The target is nicotinate-nucleotide pyrophosphorylase (carboxylating) from Candidatus Altarchaeota, an enzyme of NAD biosynthesis. The site is a mostly helical surface on which nonpolar side chains lie among charged ones.

Target sequence: MQEKILERKLLEMVEEDLGFYDITTAFTPSRRVGAEIIAKDAGIVSGIYELHTLFNLFNIKSKSRLRDGERIKRNQRIFSLKGNSRDILIVERIALNILSRMSGISSLTRKFINKVEKINPKIRIAATRKTSPLFSYFEKKAVKVAGGDTHRLSMGDEVLIKDNHLKLFGGVERALRTAKKETSFSHKIEIEVNEVKDAILAARNGADIIMLDNMSIREIKKVVSELEKMGLRENVILEVSGGINLENISDYAKTNVDVISIGALTHSAPALDFSLEIL

The starting design was a 91-residue minibinder: SDEEEDEELFQIHKRIFRKYFALFARYIDQLRAQGASDKELAEALRDFREWSKKRMVGLFARFGKSEKDWEELWEELLRENPDMERLSRYR

Modelled complex:
Amino acid sequence: MQEKILERKLLEMVEEDLGFYDITTAFTPSRRVGAEIIAKDAGIVSGIYELHTLFNLFNIKSKSRLRDGERIKRNQRIFSLKGNSRDILIVERIALNILSRMSGISSLTRKFINKVEKINPKIRIAATRKTSPLFSYFEKKAVKVAGGDTHRLSMGDEVLIKDNHLKLFGGVERALRTAKKETSFSHKIEIEVNEVKDAILAARNGADIIMLDNMSIREIKKVVSELEKMGLRENVILEVSGGINLENISDYAKTNVDVISIGALTHSAPALDFSLEIL
Amino acid sequence: SDEEEDEELFQIHKRIFRKYFALFARYIDQLRAQGASDKELAEALRDFREWSKKRMVGLFARFGKSEKDWEELWEELLRENPDMERLSRYR
């Protein structure tokens, strides 16, 4: 994201947030103060760059010994700030919300990666396309900071064929034939399937990425073994998704797929807690 | 372009200040309801203006704007709020 685009997003977030303030903000004494942001939970920090950007927009000097992706401990100082007390209070809630949410996502992503690495270090952990409206930049960056993959689909770069598209086209073979005919040679074609036979058909018909949606471990293993037998395994990226969590991800890691996509990374990640203290 | 993006950021900063001015106007209303005199209210407005000027001139400079540009915004906000405009003239 260009720095100016991030700055605009941050300012718009502050503008919206001010609409919910009471008048207490208006009578807070104006003076130059020091402040600190302190971690209340251990985890992986992310949002350091974004917070520096936010503070700079409001003439708040900020220092941190940390970079995105570093491990943090409870009660650790994350930021030291100097600036006008009113400016610090104006941005406080947005700053803490960004830091808390991004660090929560990064911490959860790292937990998934750590579990999978022990079983198969070649498997990539990815976010899904299910992100919060207008907040997707922060969510995707938090996943990337922790070593996860962001979903790389753009409107002009990839084709995604889902179950409703399959119904309208009349099946996997017709859908892929049409997509190849109607799209640029430079675009990857991804197809979402939920049955073994359709995964095999997709590979035979030149899908680049096959997402195995809500398929059982047995079914996923059968897809992998059948594609290996047919010499097609290396032609495709196998992605699994649906219902994957910390309790069951080890089983999916044993299936020799390429990518595990987890909606919980951005949908259900607990926020990491931080506080801002005026000195 | 960079100039267009800077102008967009500047306009957002102006809207943020407008919201903060509105919060201050409500604070003035509360002080009046609690029995504050026009002298006390005018003093509070002068303090707010002094703080606002120091803050906003620094921010405006990042976008190639001057103290005069902030003065124009301030006068615009007073014109939009007759009670604040009246208090601004209080001796």

Its first helix ran along the target from Lys4 to Phe27, while its second reached target Asn56 and the region around Asp87. All structures and all shifts in binding described here came from computation, not experiment. Each step edited the running best, initially the starting design.

## Step 1: L23N

Binder Leu23, in the first helix, rested against target Tyr21. With L23N, the design ranked about level with the running best and was set aside. The asparagine hydrogen-bonded to the backbone of target Asp22, while binder Arg26 lost contact with target Ile23. The gains and losses may have cancelled.

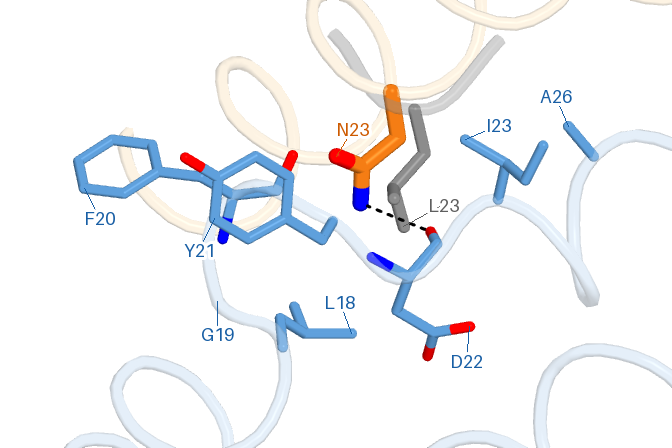
L23N is shown with the old side chain in gray, the new one in orange, and target residues, including Tyr21 and Asp22, in blue. The close-ups each come from a single predicted structure, whose polar contacts are dashed; some don't hold up in repeat predictions, and the text doesn't count them.

## Step 2: H13K + Y27F + R62N

Binder His13 touched target Leu11, binder Tyr27 lay against target Ala26 and Phe27, and binder Arg62 hydrogen-bonded to the backbone of target Asn56. The triple variant scored below the running best. The lysine still reached target Leu11, but the phenylalanine kept only target Phe27, and the asparagine found no lasting partner. Binder Tyr20 also lost its hydrogen bond to target Thr25. The missing bonds may explain the decline, though no edit was isolated.

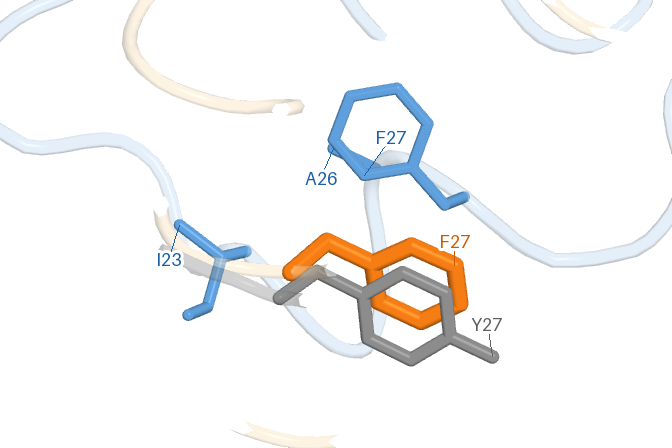
Y27F is shown beside target Ile23, Ala26 and Phe27.

## Step 3: R55L

In the second helix, binder Arg55 formed a salt bridge with target Asp87. The R55L variant was predicted to bind worse. Leucine settled against target Phe58, and binder Trp51 gained a hydrogen bond to target Asp87, but in this setting the new contacts apparently did not repay the loss of the charge pair.

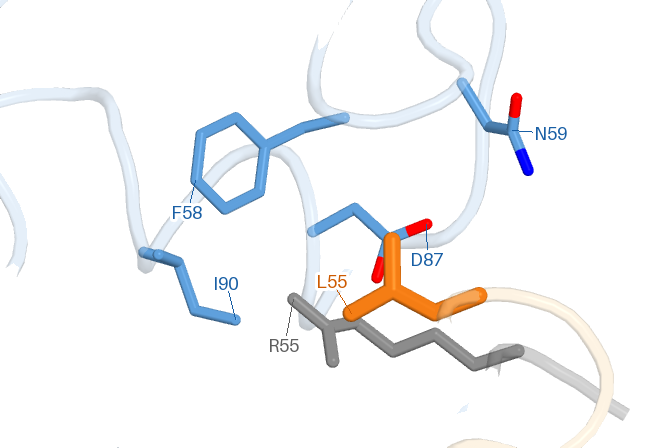
R55L is shown with target Phe58, Asn59, Asp87 and Ile90.

## Step 4: I12Y + H13V + Y27W

Binder Ile12 sat among target Arg8, Leu11 and Glu12. Binder His13 also met target Leu11, and binder Tyr27 met target Ala26 and Phe27. Together, the edits ranked far lower. The binder could not be placed reliably, so its new contacts were unknown. The larger aromatic rings may have crowded the first helix against the target.

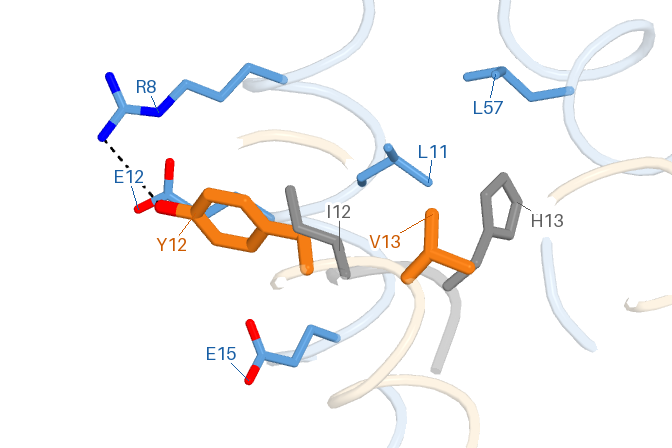
I12Y and H13V are shown near target Arg8, Leu11 and Glu12.

## Step 5: L9D + R15Y + L59T

Binder Leu9 lay against target Glu7 and Arg8, binder Arg15 formed a salt bridge with target Glu15, and binder Leu59 grazed target Leu57 and Asn59. This variant was far inferior by the score, and its model gave no dependable binding position. Placing a carboxylate near target Glu7 and removing a salt bridge were both plausible costs, but they could not be separated.

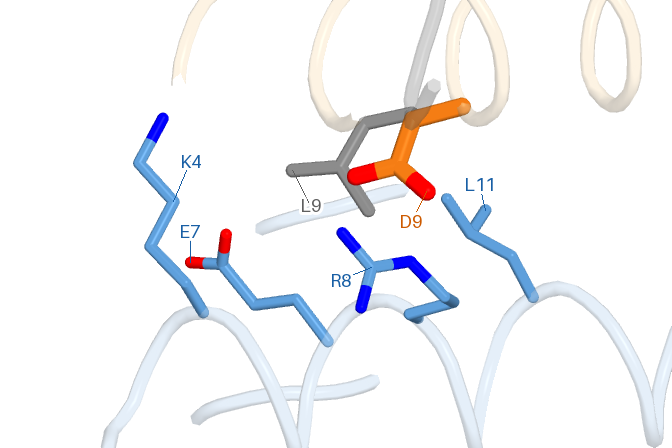
L9D is shown with target Lys4, Glu7, Arg8 and Leu11.

## Step 6: L9E + I12H + R26V

Binder Leu9 and Ile12 covered the target helix around Arg8, while binder Arg26 touched target Ile23. The combination scored far below the running best, leaving the arrangement of the complex uncertain. The aliphatic residues at binder positions 9 and 12 may have suited the hydrocarbon stems of the target's charged side chains better than polar replacements did, although R26V could also have contributed.

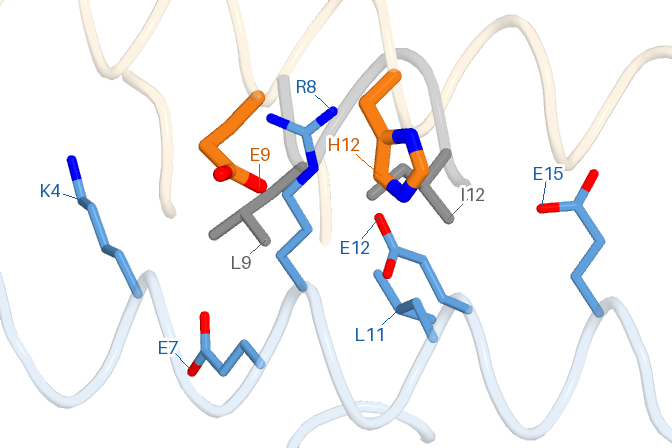
I12H and L9E are shown near target Glu7, Arg8, Leu11 and Glu12.

## Step 7: I16K

Binder Ile16 nestled among target Leu11, Val14, Glu15 and Leu18. With I16K alone, the design was predicted to bind far worse. No trustworthy complex emerged. The likely reason was the cost of burying a charge in a largely nonpolar patch, even with target Glu15 nearby.

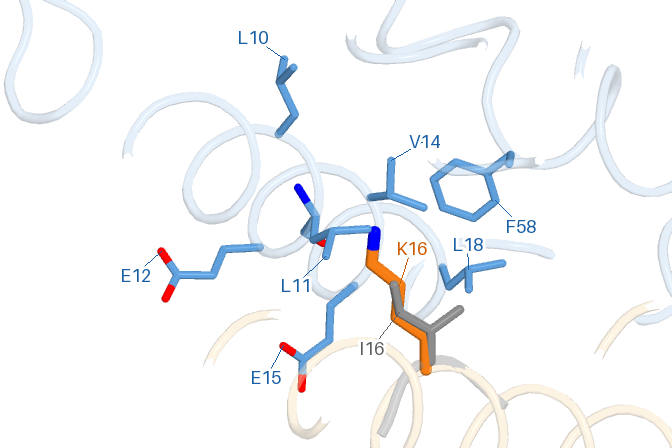
I16K, laid onto the earlier design's pose, is shown among target Leu11, Val14, Glu15 and Leu18.

## Step 8: E8A

Binder Glu8 only brushed target Arg8. Shortening it with E8A left the ranking essentially unchanged, and the edit was not kept. Alanine made the same marginal contact, suggesting that the glutamate had added little despite the opposite charge nearby.

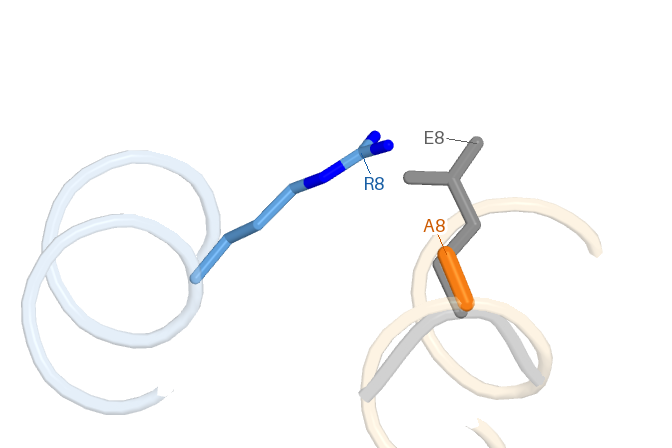
E8A is shown beside target Arg8.

## Step 9: G58P

Binder Gly58, in the second helix, had no consistent partner on the target. The G58P variant ranked higher and became the running best. Proline had no consistent partner either, so the contacts did not explain the gain.

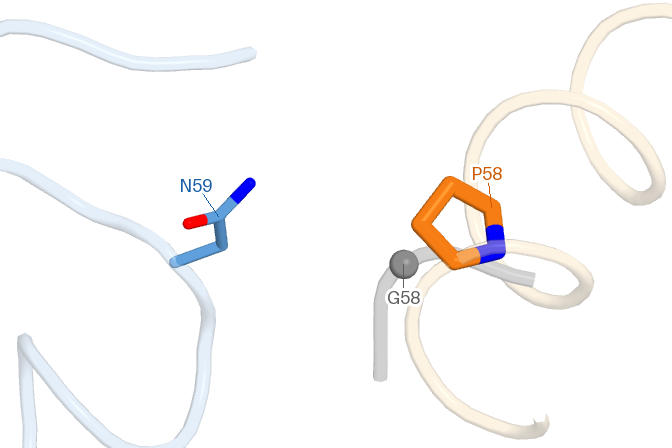
G58P is shown near target Asn59.

## Step 10: E5K + L9A + R55I

In the new running best, binder Glu5 grazed target Lys4 and Arg8, binder Leu9 lay against both of these and target Glu7, and binder Arg55 paired with target Asp87. The edited design ranked far lower and could not be docked with confidence. Charge repulsion from the lysine, reduced packing by the alanine and removal of the salt bridge were all possible causes.

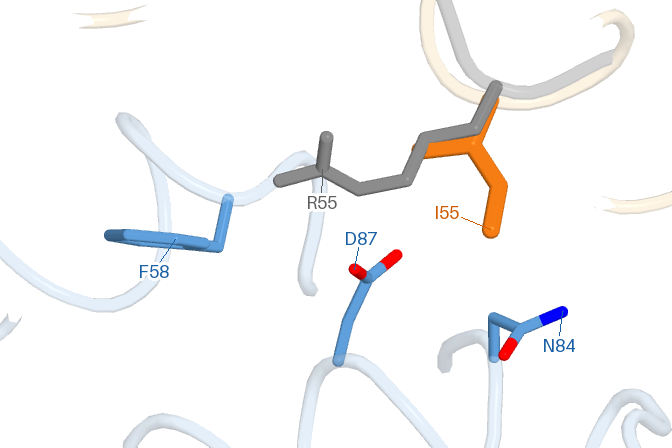
R55I, laid onto the earlier design's pose, is shown with target Phe58, Asn84 and Asp87.

## Step 11: R55L

R55L again replaced the arginine paired with target Asp87, now with binder Pro58 present. The result was far inferior by the score. Leucine merely skimmed target Phe58, Asn59 and Asp87, although binder Trp51 again bonded to the aspartate. The edit seemed to surrender the salt bridge for even less packing than in step 3.

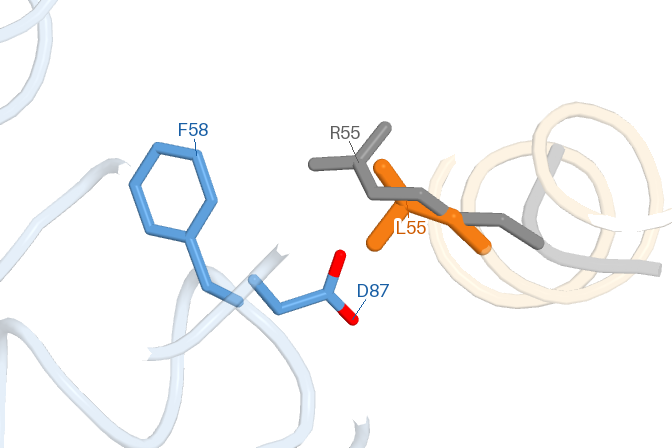
R55L is shown with target Phe58 and Asp87.

## Step 12: Y20L

Binder Tyr20, in the first helix, hydrogen-bonded to the backbone of target Thr25 and touched target Ile90. Y20L scored far above the running best and was carried forward. Leucine kept the contact with target Ile90 and added target Leu18. Meanwhile, target Asp87 lost its salt bridge to binder Arg55 and gained a hydrogen bond from binder Trp51. A compact nonpolar side chain probably fitted this hydrophobic spot well enough to outweigh the lost polar contacts.

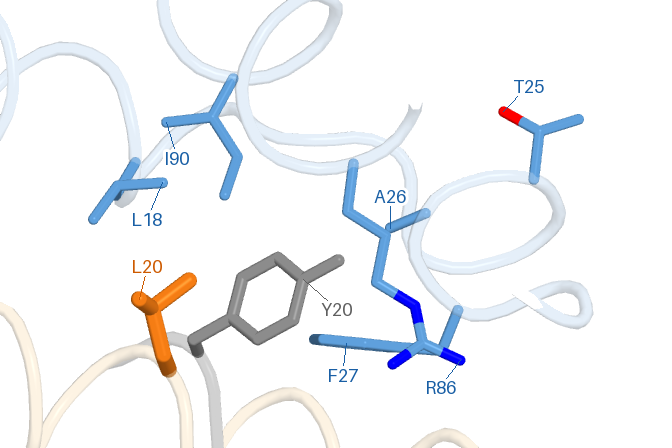
Y20L is shown among target Leu18, Thr25, Phe27 and Ile90.

## Step 13: H13S + L23N + R55L

Binder His13 touched target Leu11, and binder Leu23 now contacted target Leu18, Tyr21, Ile23 and Phe27. Binder Arg55 leaned on target Phe58. The triple variant was predicted to bind better and became the running best.

The serine scarcely reached target Leu11, while the asparagine hydrogen-bonded to the backbone of target Leu18. The leucine lay against target Phe58, and its backbone bonded to target Asn59. Unlike in steps 3 and 11, the arginine had no salt bridge to lose, which may have made its replacement tolerable. No single edit could be credited with the gain.

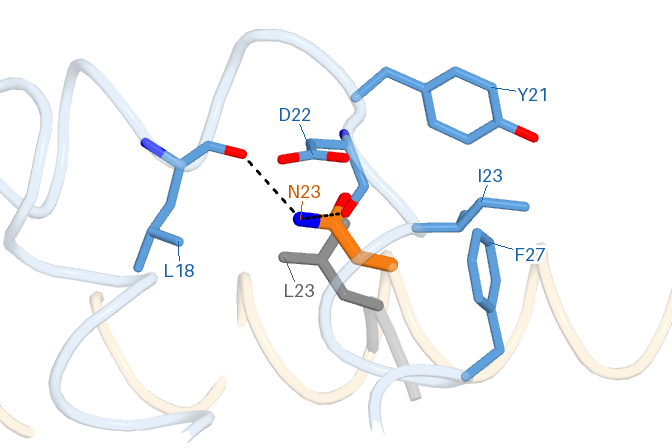
L23N is shown with target Leu18, Tyr21, Ile23 and Phe27.

## Step 14: K19H

Binder Lys19 touched target Glu15, Leu18 and Gly19, forming a salt bridge with the glutamate and a hydrogen bond to its backbone. K19H scored about the same and was not adopted. Histidine kept the packing without the polar bonds, and binder Leu20 regained a contact with target Ile90 that it had lost in step 13. Those bonds may have been worth little, or the added packing may have compensated.

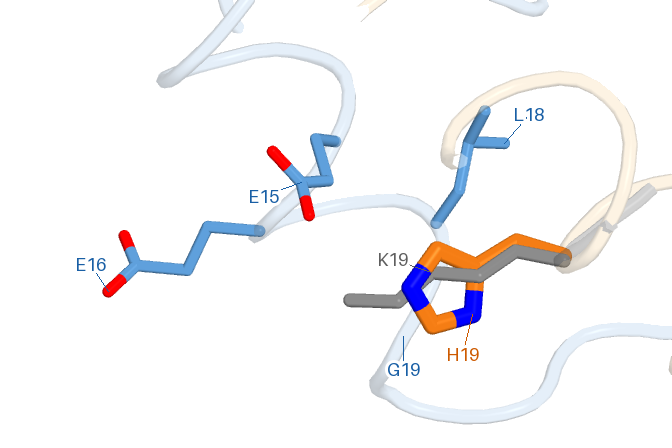
K19H is shown beside target Glu15, Leu18 and Gly19.

## Step 15: P58G

Binder Pro58 had come to rest against target Asn59. Restoring glycine made no appreciable difference to the ranking, so proline stayed. Glycine only grazed that asparagine, while binder Phe63 gained contact with target Leu57. The earlier advantage of proline apparently depended on the surrounding sequence.

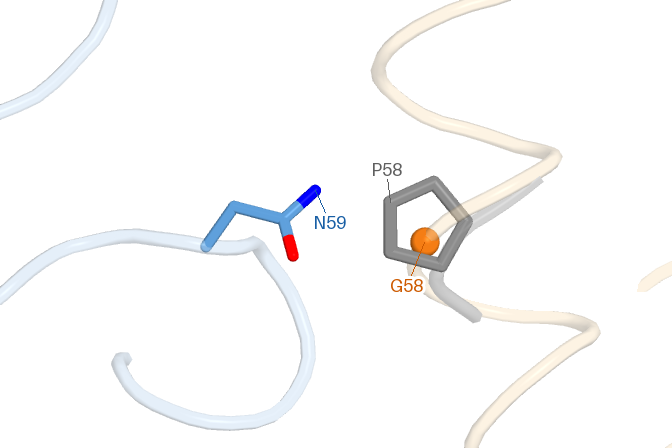
P58G is shown beside target Asn59.

## Step 16: F63Y

Binder Phe63, in the second helix, lay against target Leu11. The F63Y variant ranked on a par with the running best, which was retained. Tyrosine preserved that contact and hydrogen-bonded to target Glu7, but binder Glu5 and Leu59 lost their respective contacts with target Lys4 and Leu57, perhaps offsetting the new bond.

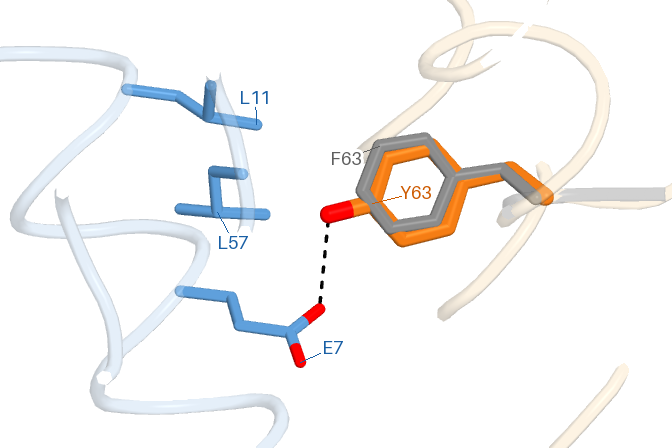
F63Y is shown with target Glu7, Leu11 and Leu57.

## The final design and the target's preferences

The overall best was the design from step 13, which carried H13S + Y20L + L23N + R55L + G58P. It ranked far higher than the start, and its interface was modelled with confidence.

Final sequence: SDEEEDEELFQISKRIFRKLFANFARYIDQLRAQGASDKELAEALRDFREWSKKLMVPLFARFGKSEKDWEELWEELLRENPDMERLSRYR

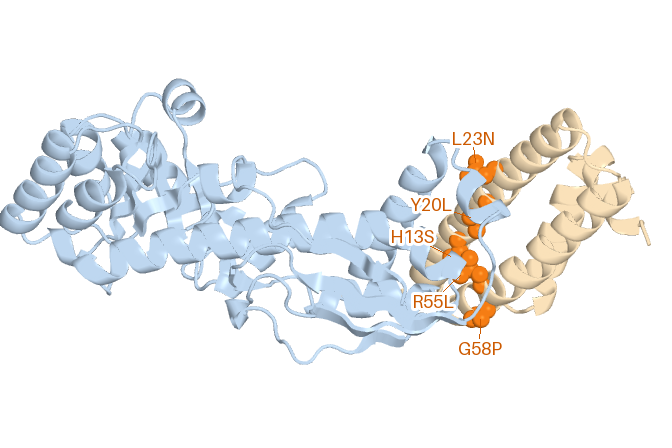
The final complex is shown with the target in pale blue, the binder in pale orange, and side chains that differ from the start as orange spheres.

The predictions favored an aliphatic face on the binder's first helix. The clearest evidence concerned binder Ile16, against target Leu11 and Glu15, and binder Leu20, against target Leu18. Support for binder Leu9 and Ile12, and for the salt bridge from binder Arg15 to target Glu15, came only from combined edits. On the second helix, binder Trp51 bonded to target Asn84 and Asp87, though it was never varied. Binder position 55 favored arginine while it paired with target Asp87, and accepted leucine, alongside other edits, once that pair was gone.

Binder positions 8, 19, 23 and 63 tolerated the substitutions tried, and proline at 58 helped in only one setting. The predictions argued against lysine at 16, tyrosine in place of leucine at 20, and combinations that disturbed the aliphatic residues at 9 and 12. A new hydrogen bond alone did not ensure better predicted binding, and a well-fitted nonpolar side chain near target Leu11 and Leu18 appeared to matter more.